# Mutating a minibinder against a YbaY family lipoprotein

The starting design is a 78-residue minibinder that lays its first strand along residues 66 to 72 of the target, a YbaY family lipoprotein from Chromobacteriaceae. The binder's second helix lies alongside, forming salt bridges with target E68 and E72. All structures are computer models, and effects on binding are predicted from them rather than measured.

Target: MMHDLARRLLIAGATVWLAACASTGHYQPATVSGQVISPVALPAATTAVQIRLLDVSRDGAPARLLAEQTLERPARFPAPFSLIYDRQAVKSDGHYQLEVEIFVDGQLRLQSPHAAPVDLSAAHPVAAIEVKMLGVK

Starting binder: SKEELKKEMEKIIKEFKKLVKKEEEENGGNFEVERRAAKRFIRKVRKTTKFLIQLQILFLSDGEPRFFLRLSPPEESQ

Mutations are always in the binder, and the residues they contact are the target's.

## Step 1

Q: I42 in the second helix packs on target E72, while F68 in the second strand has no steady contact. What follows from I to Y at position 42 and F to M at position 68?

A: The variant is a far poorer predicted binder. Y42 adds a hydrogen bond to E72's backbone, and M68 grazes A12, Y27 and I84. The pose shifts, perhaps to accommodate the bulkier tyrosine.

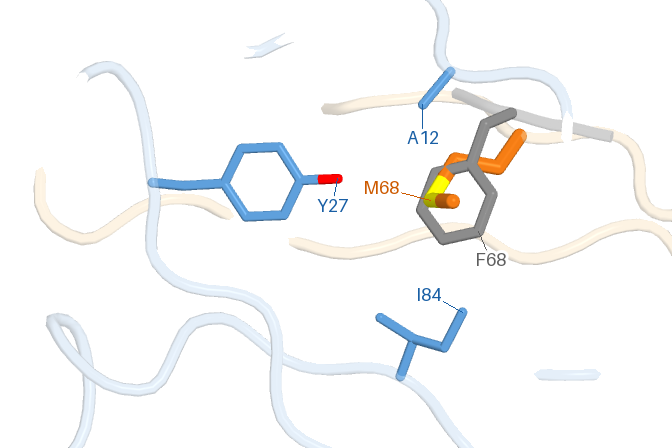
F to M at position 68 near target A12, Y27 and I84, with the old side chain gray, the new orange and the target blue. Only one of the repeated predictions is pictured each time, with dashes for its possible hydrogen bonds; the text counts only contacts that most of the models share.

## Step 2

Q: Three first-helix sites lack steady target contacts. What about F to E at position 16, K to E at 17 and E to L at 24?

A: They are predicted to diminish binding sharply. None gains a contact, and binder K39 loses Q50 and E68 as the pose moves. Replacing phenylalanine with a charge may disturb the binder's core.

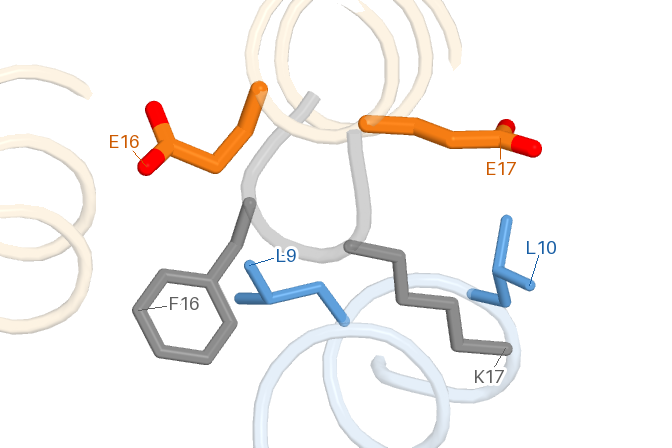
F to E at position 16 and K to E at 17, with target L9 and L10.

## Step 3

Q: In the first strand, L55 pairs with target T70's backbone, and L60 packs on H26, Y27 and D86. How do L to M at position 55 and L to I at 60 fare?

A: This design is predicted to bind much more weakly. M55 stays paired, but I60 retains only Y27 in a shifted pose. Side-chain shape may matter even when the chemistry is similar.

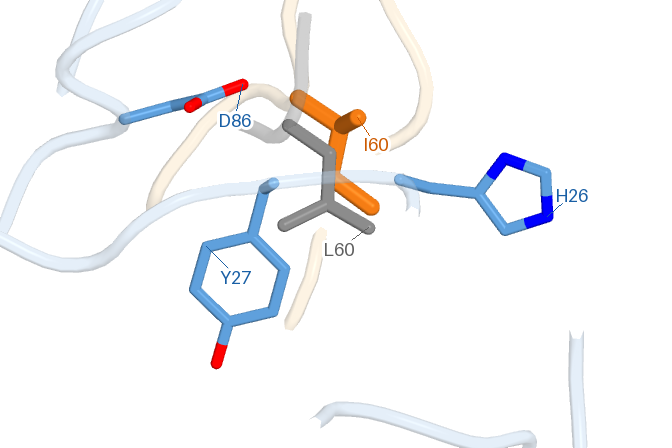
L to I at position 60, with target H26, Y27 and D86.

## Step 4

Q: First-helix I13 has no steady contact, and second-strand R66 brushes target Y27. What comes of I to V at position 13 and R to H at 66?

A: The result is a poorer predicted binder. V13 stays off the interface and H66 skims H26, which does little to explain the loss.

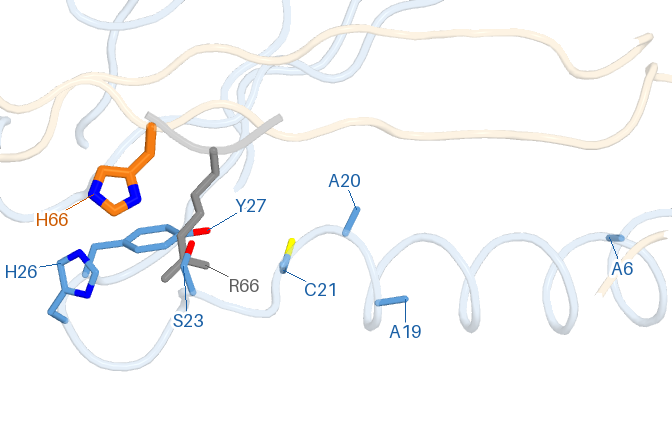
R to H at position 66, with target S23, H26 and Y27.

## Step 5

Q: Consider K to Y at position 17, E to K at 64 and F to W at 67, all sites without steady contacts. What changes?

A: Predicted binding is about level, so the start remains the running best. Both new aromatics graze target A19. The pose shifts, and binder I53 gains packing while F31, R35 and K39 lose contacts, possibly an even trade.

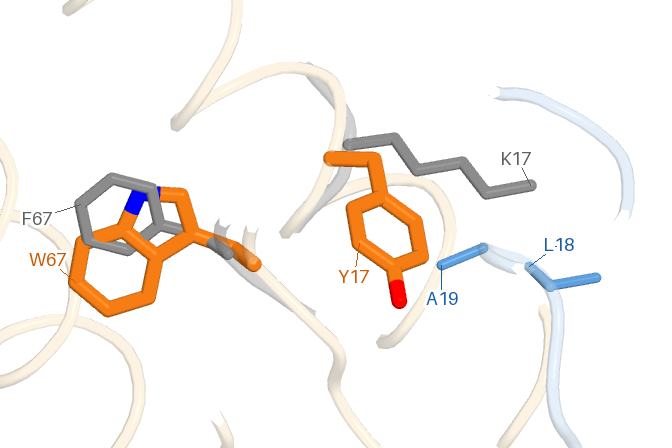
K to Y at position 17 and F to W at 67, with target L18 and A19.

## Step 6

Q: Helical R43 has no steady contact; first-strand F59 packs on target L65 and L66. What do R to K at position 43 and F to L at 59 do?

A: They are predicted to boost binding and are carried forward. L59 keeps its packing and backbone pairing with L66, while binder L52, I53 and L58 gain packing. The smaller leucine may let the strand settle closer.

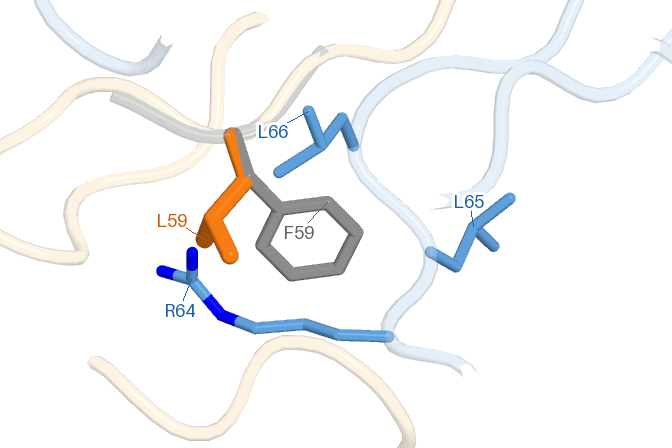
F to L at position 59, with target R64, L65 and L66.

## Step 7

Q: Loop residue K50 brushes target R73. In the first strand, Q56 contacts Q69, S82 and I84, and L60 packs on Y27 and D86. What about K to G at position 50, Q to N at 56 and L to D at 60?

A: The variant is predicted to bind more tightly and becomes the running best. N56 gives up S82 but hydrogen-bonds to Q69 and I84's backbone; D60 touches only D86. The shorter amide may fit better, or glycine may ease the turn.

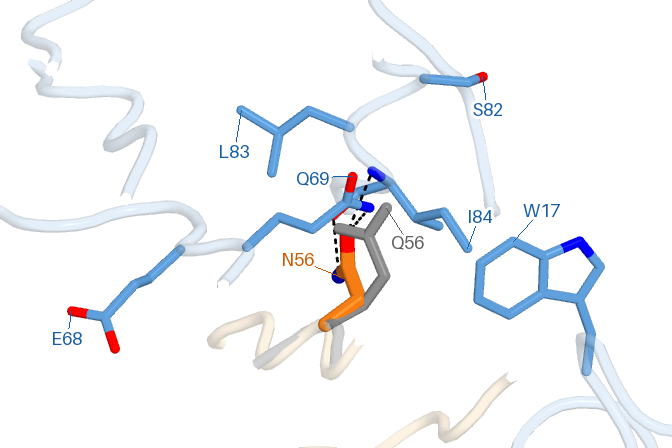
Q to N at position 56, with target Q69, S82 and I84.

## Step 8

Q: First-helix K6 has no steady contact, and loop residue F51 hydrogen-bonds through its backbone to target R73. How do K to I at position 6 and F to M at 51 fare?

A: Predicted binding diminishes, despite gains elsewhere. M51 merely brushes R73, suggesting that phenylalanine helps position the loop.

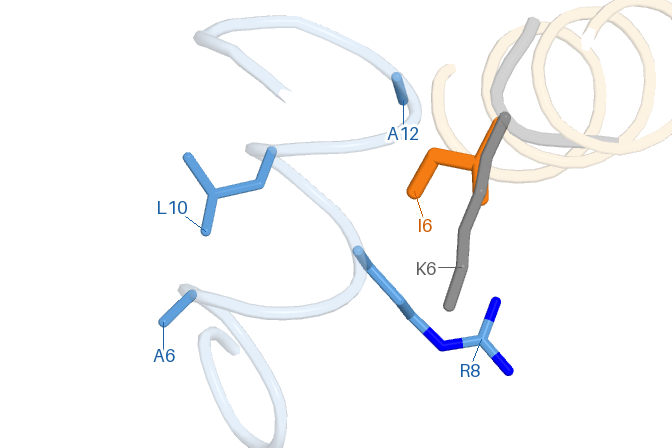
K to I at position 6, with target A6, R8, L10 and A12.

## Step 9

Q: Helical R46 salt-bridges target E72 and hydrogen-bonds to R73. On the strands, Q54 packs on L71 and L69 grazes V16. What follows from R to Q at position 46, Q to E at 54 and L to F at 69?

A: This is a much poorer predicted binder. E54 keeps L71, F69 has no steady contact, and Q46 only packs on R73. Losing the salt bridge may loosen the neighboring loop, where binder T49 and F51 release R73.

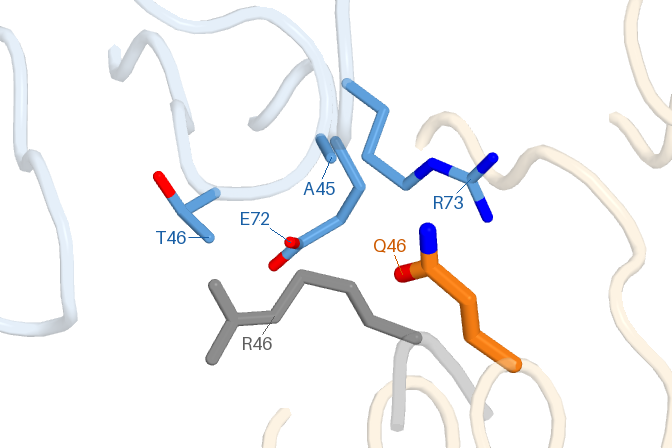
R to Q at position 46, with target E72 and R73.

## Step 10

Q: First-strand L58 packs on target Y27, A67, I84 and Y85, while D60 and S61 contact D86. What about L to I at position 58, D to W at 60 and S to F at 61?

A: The design is predicted to bind more weakly. I58 trades A67 for D86, and W60 contacts D86 and Q88. F61 packs on R64 but loses the backbone hydrogen bond to D86, so this corner may be crowded.

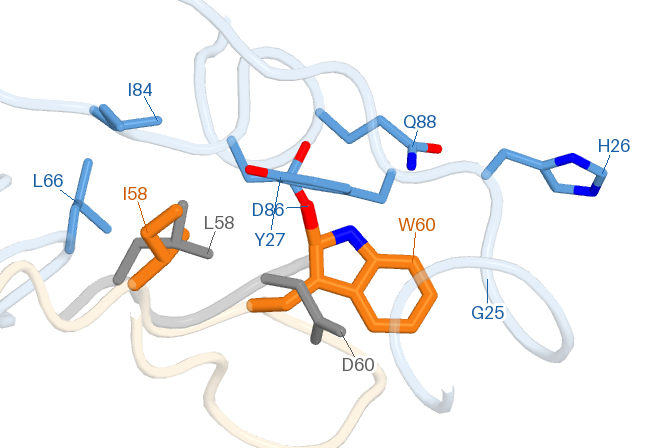
L to I at position 58 and D to W at 60, with target Y27, I84, D86 and Q88.

## Step 11

Q: Helical R35 bonds to target Q50 and E68; second-strand R66 contacts S23 and Y27. What do R to N at position 35 and R to F at 66 do?

A: They are predicted to diminish binding greatly, and no reliable pose emerges. Neither replacement could form a salt bridge, and losing the one to E68 may contribute.

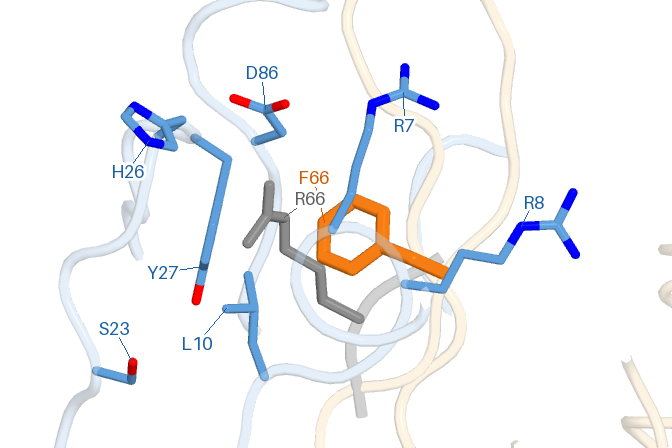
R to F at position 66, with target S23, H26 and Y27.

## Step 12

Q: L55 pairs with target T70, second-strand R70 packs on V16, and loop residue P73 has no steady contact. How do L to I at position 55, R to P at 70 and P to F at 73 fare?

A: Predicted binding is far weaker, with the binder's placement uncertain. Proline lacks a backbone NH and may disrupt the second strand.

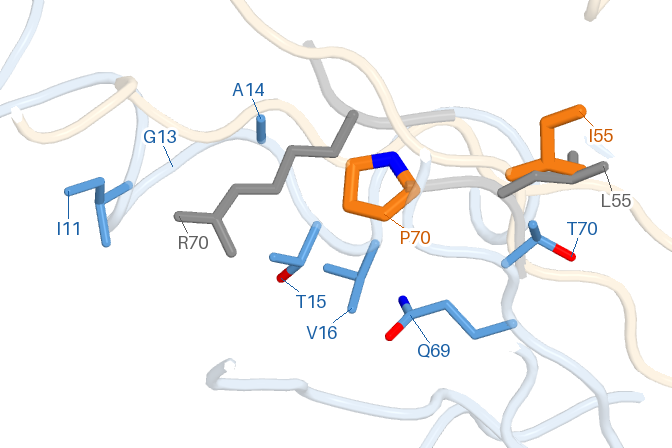
L to I at position 55 and R to P at 70, with target V16, Q69 and T70.

## Step 13

Q: Helical F31 packs on target L65, while I53 and L55 pair with E72 and T70. What comes of F to G at position 31, I to T at 53 and L to F at 55?

A: A far poorer predicted binder results, without a trustworthy pose. Glycine removes the packing side chain and may weaken the helix, though the strand mutations could also contribute.

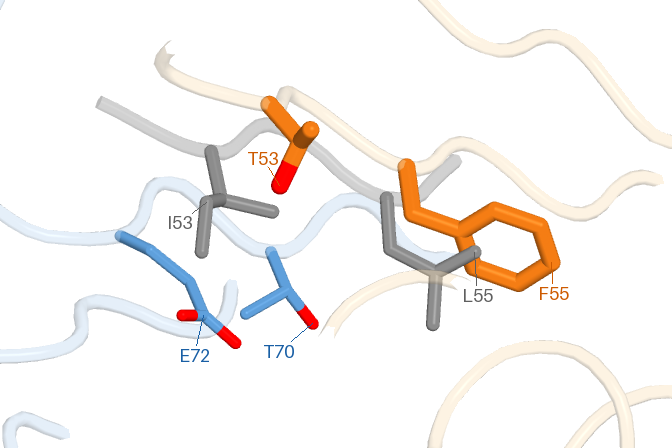
I to T at position 53 and L to F at 55, with target T70 and E72.

## Step 14

Q: First-helix M9 has no steady contact, second-helix K39 bonds to target Q50, E68 and T70, and L58 packs around I84. What about M to I at position 9, K to R at 39 and L to M at 58?

A: The variant is predicted to bind far more weakly. R39 keeps only T70, and M58 trades A67 for D86. Binder R46 loses packing on E72 and its bond to R73, suggesting a displaced helix.

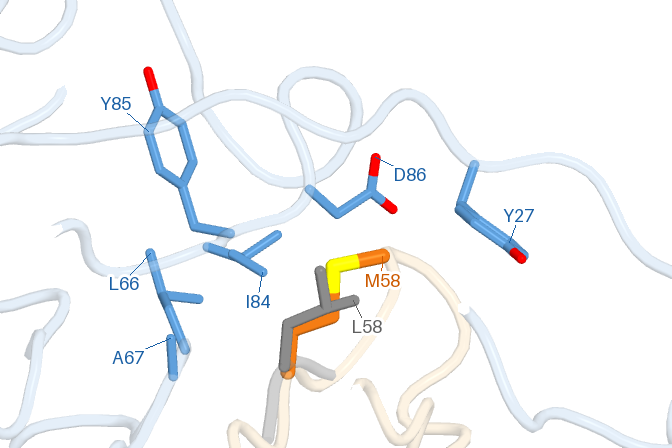
L to M at position 58, with target Y27, A67, I84 and D86.

## Step 15

Q: Loop residue T49 hydrogen-bonds to target R73, and first-strand I57 pairs with E68. What follows from T to D at position 49 and I to V at 57?

A: They are predicted to diminish binding steeply. V57 stays paired, but D49 only grazes R73 despite their opposite charges. Altered packing within the binder may explain why the pose shifts and K39 loses Q50 and E68.

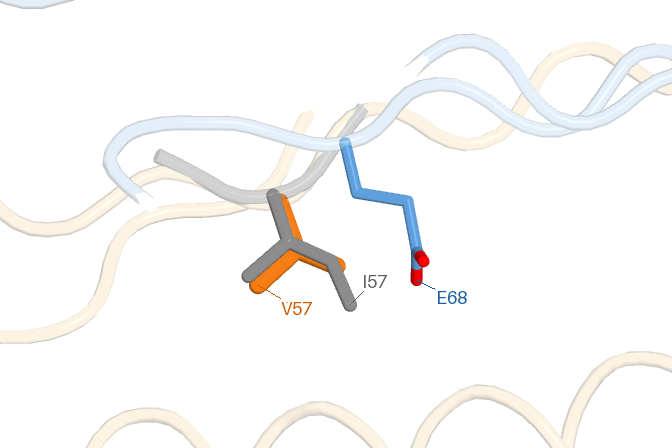
I to V at position 57, with target E68.

## Step 16

Q: F51 hydrogen-bonds to target R73, and second-strand F67 brushes A19. How do F to Q at position 51 and F to Y at 67 fare?

A: The design is a much poorer predicted binder. Neither new residue holds a contact, and binder I42 and R46 lose packing as the pose moves. Again, the loop may depend on phenylalanine.

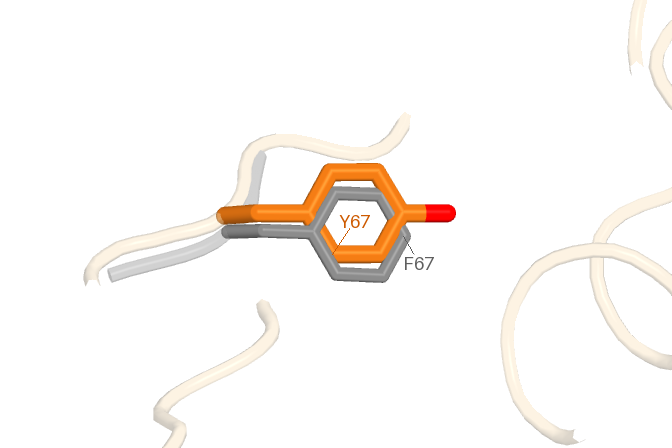
F to Y at position 67, with no target residue close enough to draw.

## Step 17

Q: K39 bonds to target Q50, E68 and T70, first-strand L52 packs on R73 and A75, and R66 contacts S23 and Y27. What do K to L at position 39, L to S at 52 and R to H at 66 do?

A: They are predicted to boost binding, giving a new running best. L39 packs on T70, S52 hydrogen-bonds to R73's backbone, and H66 bonds to S23 while packing on G25 and Y27. These contacts may outweigh the lost salt bridge. H66 also appears in the weaker design of step 4, so its partners or surroundings probably matter.

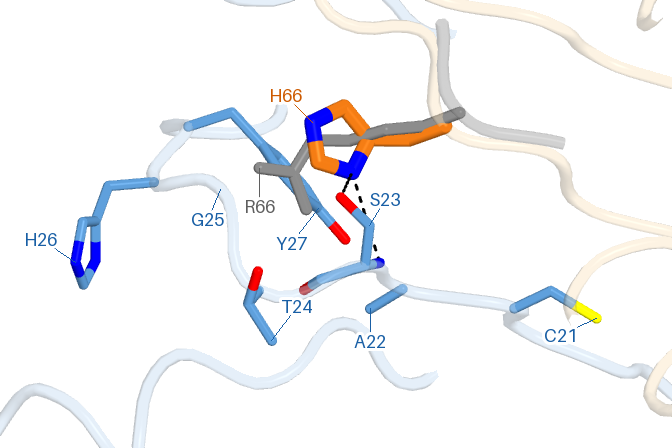
R to H at position 66, with target S23, G25 and Y27.

## What this target wants

The best design combines steps 6, 7 and 17 and is predicted to bind far more tightly than the start.

Final binder: SKEELKKEMEKIIKEFKKLVKKEEEENGGNFEVERRAALRFIKKVRKTTGFSIQLNILLDSDGEPHFFLRLSPPEESQ

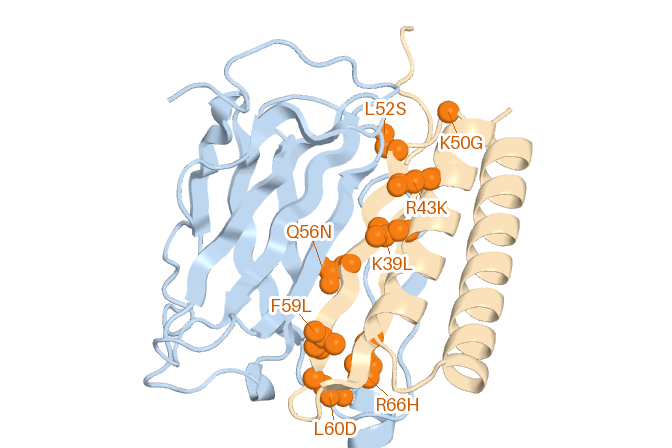
The final complex, with the target pale blue, the binder pale orange and side chains that differ from the start as orange spheres.

Every step changes several residues, so preferences at single positions are inferences. The predictions favor a strand whose positions 53, 55, 57 and 59 pair with the backbone of target E72, T70, E68 and L66. Those positions suit aliphatic side chains, with leucine at 55 and 59. Binder L58 covers target Y27, I84 and Y85, while small polar S52 and N56 reach the target's backbone.

On the helix, the models favor arginines at 35 and 46 facing target E68 and E72, with hydrophobic F31, L39 and I42 packing against the target's strand. Binder T49 and F51 hold target R73, and H66 sits against target S23 and Y27.

The predictions argue against replacing binder F51, L55 or those two arginines, adding bulk at 60 and 61 together, or introducing proline into a strand or glycine into the contact helix. Even sites away from the interface need care, since changing them can shift the modelled pose.